# Designing a minibinder for fowlpox FPV223

How can a small protein cover oily side chains while accommodating the polar groups beside them? That was the problem posed by a site on FPV223, a putative ankyrin repeat protein from fowlpox virus, where aromatic rings and leucines lay among serines, histidines and arginines.

Target sequence: MNVLKLLCKYHVDINISSHSSGRTSLHYAVLFNHKRALSFLLARGADVFKKDACMCTPLYYAMLSDQRDMVTMLLHSKKYIVKFRNKLDLHNAIETGNIKVIKTLLDNGVNENSVDKDGLTPLHYAVKYGNISIVKMFVIR

Starting binder: SKKEELREQFEKEIKKIKKLIKKADEEESDELSVQMFQVADFFMGKGLSLDETKKITKEILNE

Structure prediction before any mutation:
Amino acid sequence: MNVLKLLCKYHVDINISSHSSGRTSLHYAVLFNHKRALSFLLARGADVFKKDACMCTPLYYAMLSDQRDMVTMLLHSKKYIVKFRNKLDLHNAIETGNIKVIKTLLDNGVNENSVDKDGLTPLHYAVKYGNISIVKMFVIR
Amino acid sequence: SKKEELREQFEKEIKKIKKLIKKADEEESDELSVQMFQVADFFMGKGLSLDETKKITKEILNE
């Protein structure tokens, strides 16, 4: 079977996602650490907010694997900056206990005092989930 | 095994894309890189793991 020949018949749909994983090409650019492809996709208006089957955005994966350059590229997207500042990615990172992701978000100017739909701050989440290391990140600053 | 056969088919397709990238201009090269992700996604739907596809892709592109 010639999978490449089948795919080459149609122009690449930047926002197409797989049936099972829900991942877009933007997710894969991050997962494969392919900075050039990431830049290309962002320039073509790829949907930076698309969540895969795990409810994870491309930014989440970039932060999880500590890819600073990709985090910076994604955060400088105008659409992402507005939504990110009002979104609860910091809450989700605290809920999952991922200290790397939390630190990356804080270092990139995320509003540490944003509230979720229930009015709870990231500090409330840190206390709620009982992770002392995370609480210290907000208290010792 | 079926999984080894699947790996070999994936390797073959990535090698084809690499050859096309070598002949491509910048924009064509970027489009081919995106197609490479779609090929990887297809094979993961058939049973390859993310780690396997990343490893194979990295090895082939660095050759």
């Amino acid at each position: 079977m010639n999978v490449l020949k089948l795919l080459c018949k149609y122009h690449v749909d930047i926002n197409i996602s797989s049936h099972s994983s829900g991942r877009t090409s933007l997710h894969y650019a991050v997962l494969f650490n392919h900075k050039r492809a990431l830049s290309f996709l962002l320039a073509r208006g790829a949907d930076v907010f698309k969540k895969d089957a795990c409810m994870c955005t491309p930014l989440y994966y970039a932060m999880l694997s500590d890819q600073r350059d990709m985090v910076t590229m994604l955060l400088h997207s105008k659409k992402y900056i507005v939504k990110f500042r009002n979104k609860l990615d910091l809450h989700n990172a605290i809920e999952t206990g991922n200290i790397k992701v939390i630190k990356t978000l804080l270092d990139n100017g995320v509003n540490e005092n944003s509230v979720d739909k229930d009015g709870l701050t990231p500090l409330h989440y840190a206390v709620k989930y009982g992770n002392i290391s995370i609480v210290k990140m907000f208290v010792i600053r | 095994s079926k999984k080894e056969e699947l790996r070999e088919q994936f390797e073959k397709e990535i090698k084809k894309i690499k050859k096309l990238i070598k002949k491509a201009d910048e924009e064509e090269s970027d489009e081919l890189s995106v197609q490479m992700f779609q090929v990887a996604d297809f094979f993961m739907g058939k049973g390859l793991s993310l780690d396997e596809t990343k490893k194979i892709t990295k090895e082939i592109l660095n050759e």

The 63-residue binder met the target mainly through its second helix. Each round mutated the working design, the best so far. All structures and outcomes were computed predictions, with nothing measured in the lab.

Round 1. For binding to the target, E28Q with A40V was predicted to be beneficial, and both entered the working design. On binder helix 2, Ala40 had only grazed target Phe32, whereas the larger valine nestled against that ring and target Tyr28. Binder position 28 made no lasting contact either way. Better hydrophobic packing was a plausible cause, though neither mutation was tested alone.

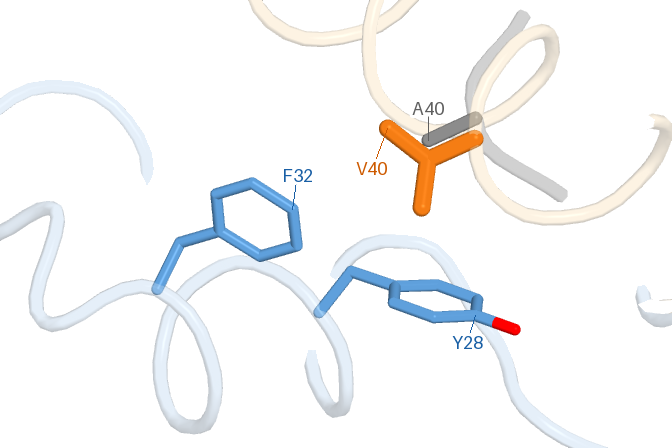
A40V beside target Tyr28 and Phe32, with the old side chain gray, the new one orange and target residues blue. Each close-up shows one of several predicted models, with close polar atoms joined by dashes; the text counts only contacts that most of the models share.

Round 2. For the E27V variant, expected binding was on par with the working design's, so Glu27 stayed. This helix 2 glutamate had formed a salt bridge with target Arg44, which valine merely brushed. New contacts, including binder Gln38 with target Asp13 and Ile16, may have offset the loss.

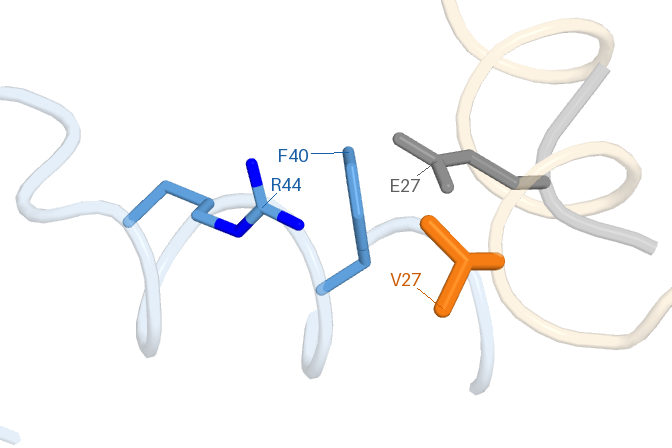
E27V with target Phe40 and Arg44.

Round 3. The D41M variant was one to drop, predicted to bind far worse. Binder Asp41, on helix 2, had hydrogen-bonded to target Ser18, Ser21 and Tyr28. Methionine lay against target Ser17, Ser18 and Tyr28 without those bonds, suggesting that packing could not replace a carboxylate among hydroxyl groups.

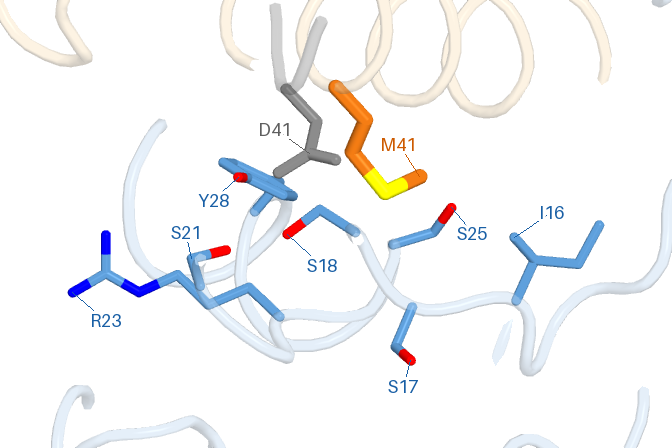
D41M among target Ser17, Ser18, Ser21 and Tyr28.

Round 4. Within the binder, D41V sharply decreased predicted affinity and was discarded. No reliable binding arrangement emerged, so the new contacts were unknown. Valine's side chain cannot accept hydrogen bonds, which again pointed to the value of aspartate's polar network.

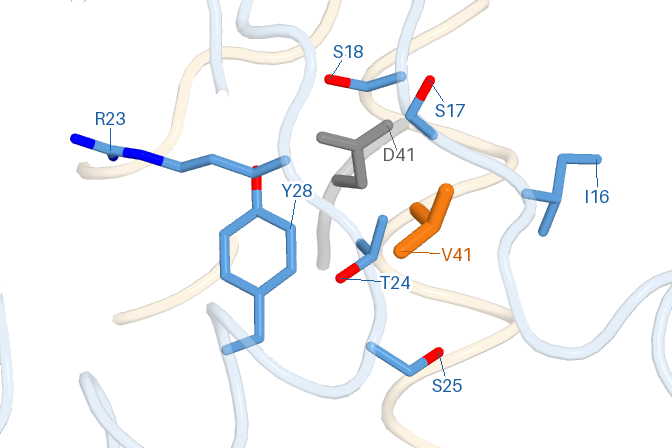
D41V with target Ser18, Arg23 and Tyr28.

Round 5. For modelled binding, K54Y was harmful, and the lysine stayed. From binder helix 3, Lys54 had rested on target Phe32 and hydrogen-bonded to the backbone of target Leu31. Tyrosine kept only the Phe32 contact, and the binder shifted. The flexible lysine probably reached that backbone more easily than a rigid ring could.

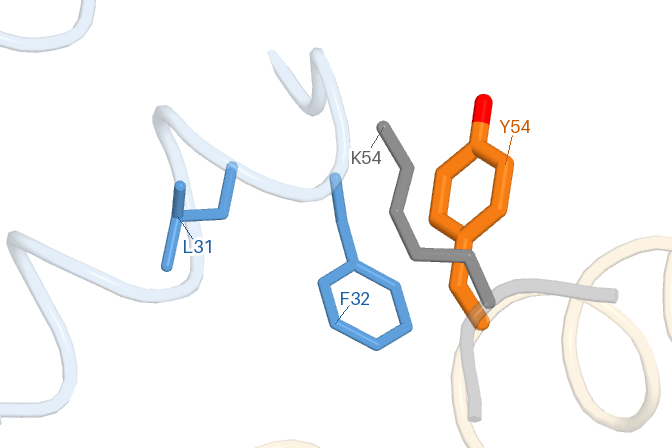
K54Y beside target Leu31 and Phe32.

Round 6. For the variant with Q28E and D30T, expected binding was weaker, and neither was kept. On binder helix 2, Asp30 had touched target Phe40 and formed a salt bridge with target Arg36; threonine retained only Phe40. Losing the arginine may have mattered, but the charge restored at binder position 28 could also have contributed, even without steady contact.

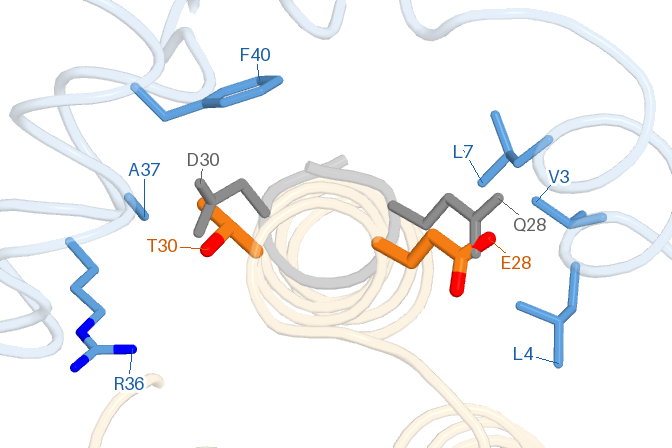
Q28E and D30T with target Leu4, Arg36 and Phe40.

Round 7. The L20W variant was dropped, with worse predicted binding. On binder helix 1, Leu20 had no consistent contact, while tryptophan reached target Leu4. Although other contacts appeared too, binder Asp41 lost its hydrogen bond to target Ser18, perhaps the price of accommodating the bulky ring.

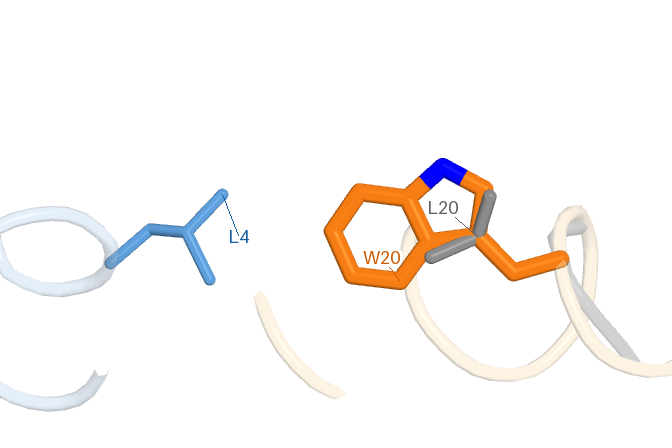
L20W near target Leu4, with the old binder overlaid on the new pose.

Round 8. Within binder helix 2, S33I with V34L slightly decreased predicted affinity, and the pair was set aside. Ser33 had skimmed target His34 and Ala37; isoleucine pressed against target His34 and Phe40. Leucine added target Val12 to valine's contacts with target Phe40 and Leu41. However, the binder moved and lost its salt bridge to target Arg44, possibly cancelling the extra packing.

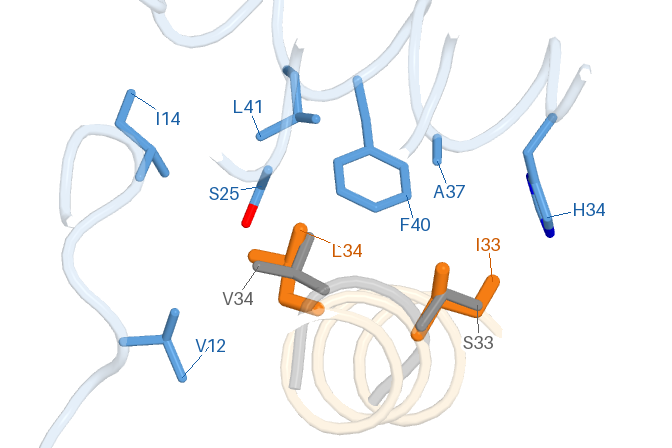
S33I and V34L with target Val12, His34, Phe40 and Leu41.

Round 9. For binding to the target, S33T was computed to be beneficial, and it joined the working design. Threonine settled against target His34, which serine had hardly reached, so its extra methyl group probably improved the fit. Binder Glu31 also gained a salt bridge with target Arg44.

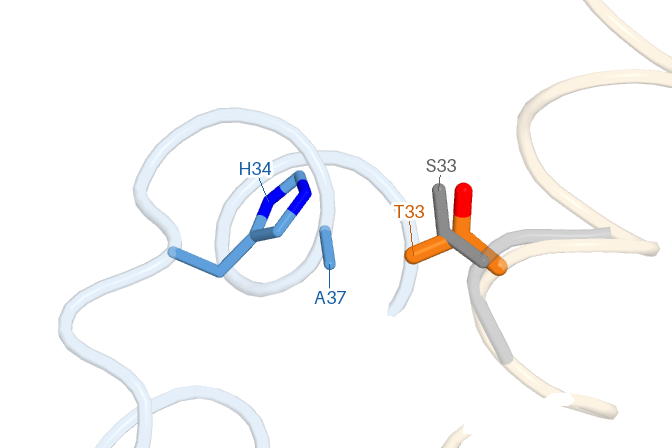
S33T beside target His34 and Ala37.

Round 10. For the variant with T33S and Q35N, expected binding was far weaker, and both were rejected. On binder helix 2, Thr33 had contacted target His34, and Gln35 target Leu7 and Val12. Both side chains became smaller, but the variant could not be placed reliably, leaving no new contacts to explain so large a drop.

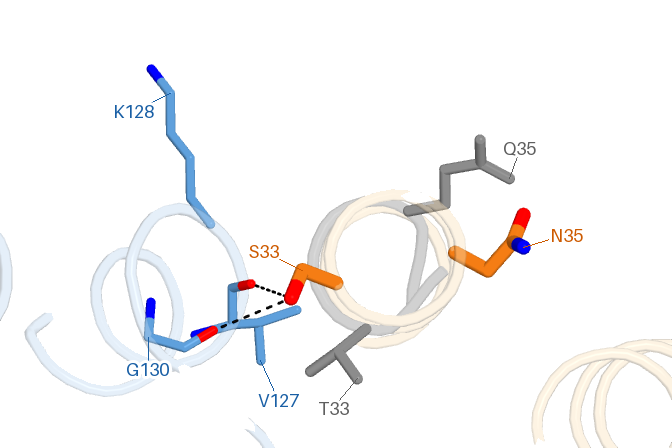
T33S and Q35N with target Val127, Lys128 and Gly130, the old binder overlaid on the new pose.

Round 11. The variant with E31T and Q35M was one to drop, modelled as binding worse. Binder Glu31, on helix 2, had hydrogen-bonded to target His11, paired with target Arg44 and leaned on target Phe40. Threonine only grazed Phe40, while binder Met35 kept target Leu7 but lost Val12. The missing polar bonds were a likely cost, though the mutations' effects could not be separated.

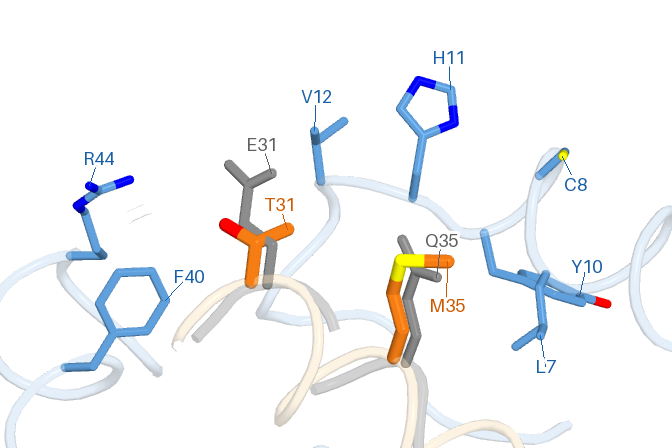
E31T and Q35M with target Leu7, His11, Val12, Phe40 and Arg44.

Round 12. Within the binder, T57S did not appreciably alter predicted affinity, so Thr57 stayed. This helix 3 threonine had sat against target Phe32, which serine scarcely touched. The methyl group apparently mattered little, or a new contact between binder Met36 and that ring compensated.

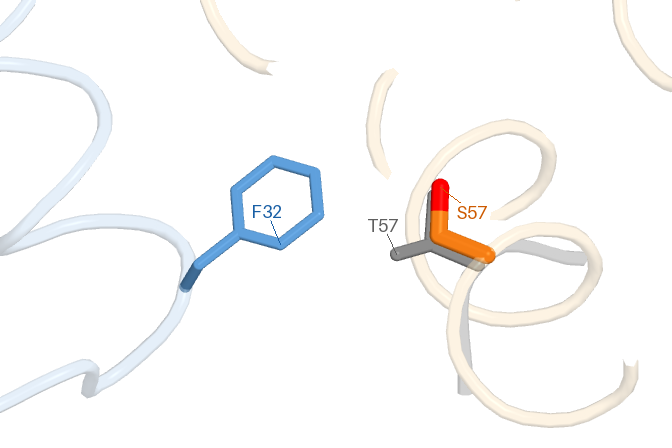
T57S beside target Phe32.

Round 13. For predicted binding, F42A with T57S was inconsequential, and the working design stood. On binder helix 2, alanine gave up phenylalanine's contact with target Val3, while serine again eased off target Phe32. The binder shifted, bringing its Leu20 against target Val3 and Leu6, which suggested that this packing was replaceable.

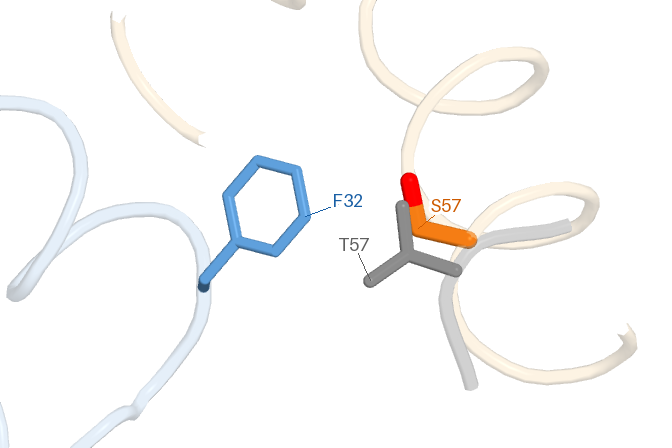
T57S, from the double mutant, beside target Phe32.

Round 14. For the variant with D30I and T33Y, expected binding was stronger, and both were carried forward. Binder Ile30 gave up aspartate's salt bridge with target Arg36 and lay against target Phe40 and Arg44. Binder Tyr33 kept threonine's contact with target His34 and extended to target Ala37 and Phe40. Together they probably buried more of this target helix, outweighing the lost charge pairing.

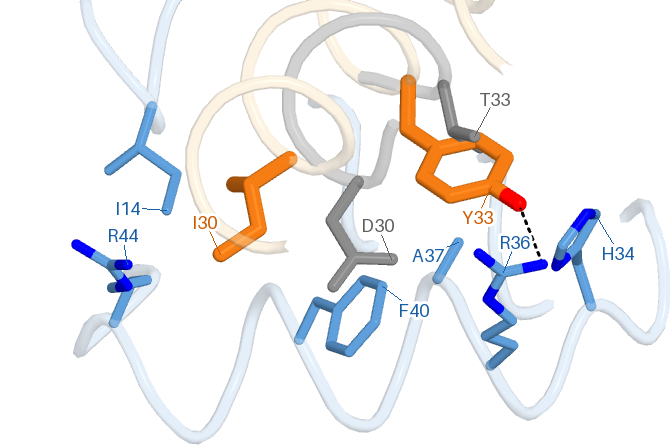
D30I and T33Y with target His34, Arg36, Ala37, Phe40 and Arg44.

Round 15. The variant with I30S and F43W was dropped, predicted to bind far worse. Serine kept isoleucine's contact with target Phe40 but lost target Arg44, and the binder shifted. Neither ring at binder position 43, on helix 2, steadily touched the target. Reduced hydrophobic cover was a plausible cause, though tryptophan might also have disturbed the binder internally.

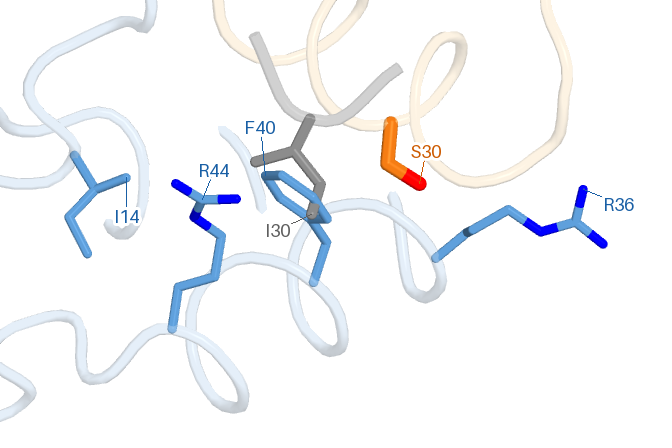
I30S with target Arg36, Phe40 and Arg44.

Round 16. Within binder helix 2, E27H with F37L greatly decreased computed affinity, and neither was kept. Glu27 had paired with target Arg44, and Phe37 had nestled among target Ser25, Tyr28, Ala29, Phe32 and Ala37. The variant had no trustworthy placement. Since E27V had been tolerated, suspicion fell on the lost phenyl ring, although histidine could not be cleared.

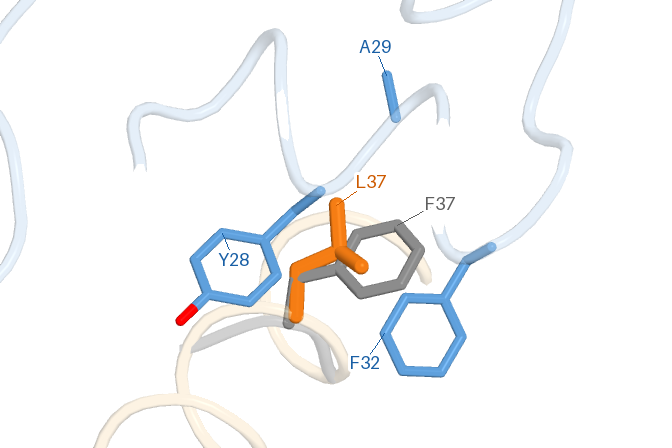
F37L with target Tyr28, Ala29 and Phe32, the old binder overlaid on the new pose.

Round 17. For binding to the target, V34I was predicted to be harmful, so valine stayed. Binder Val34 had touched target Val12 and Ile14; isoleucine met target Ser25 and Leu41 instead. The binder shifted, separating its Ile30 from target Arg44 and its Tyr33 from target Ala37. One extra carbon seemed enough to unsettle neighboring packing.

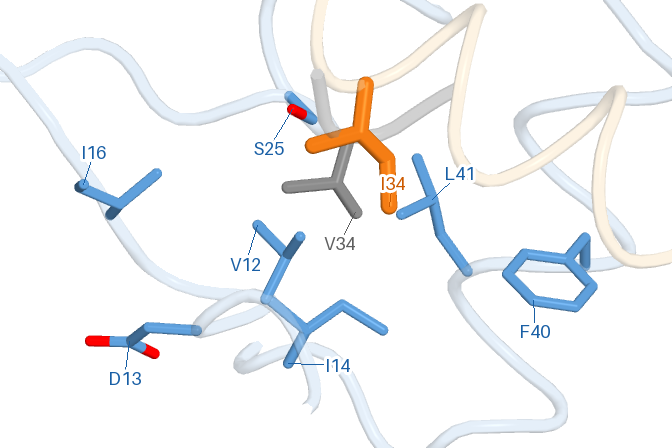
V34I among target Val12, Ile14, Ser25 and Leu41.

The best design came from round 14. It carried E28Q, D30I, S33Y and A40V relative to the start, with a confidently modelled interface and far better predicted binding.

Final binder: SKKEELREQFEKEIKKIKKLIKKADEEQSIELYVQMFQVVDFFMGKGLSLDETKKITKEILNE

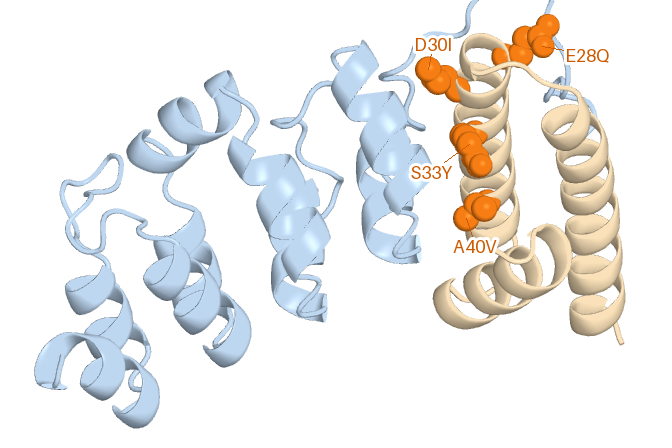
The final complex, with the target pale blue, the binder pale orange and side chains that differ from the start as orange spheres.

Overall, the predictions favored a second helix combining hydrophobic packing with a polar anchor. Binder Phe37 and Val40 covered target Tyr28 and Phe32, while binder Ile30 and Tyr33 supplied aliphatic and aromatic bulk around target Phe40. Binder Asp41 offered a carboxylate to the target's hydroxyl cluster, and binder Lys54 a flexible donor to its backbone. Keeping the binder's long, polar Glu31 and Gln35 was also favored, though only paired mutations tested them.

The predictions disfavored hydrophobic replacements for binder Asp41, large rings at binder positions 20 and 54, and side chains larger than valine at 34. Variants with serine or threonine at binder position 30, or leucine at 37, also fared worse, each alongside another mutation. Added contacts often failed to help when established ones were lost.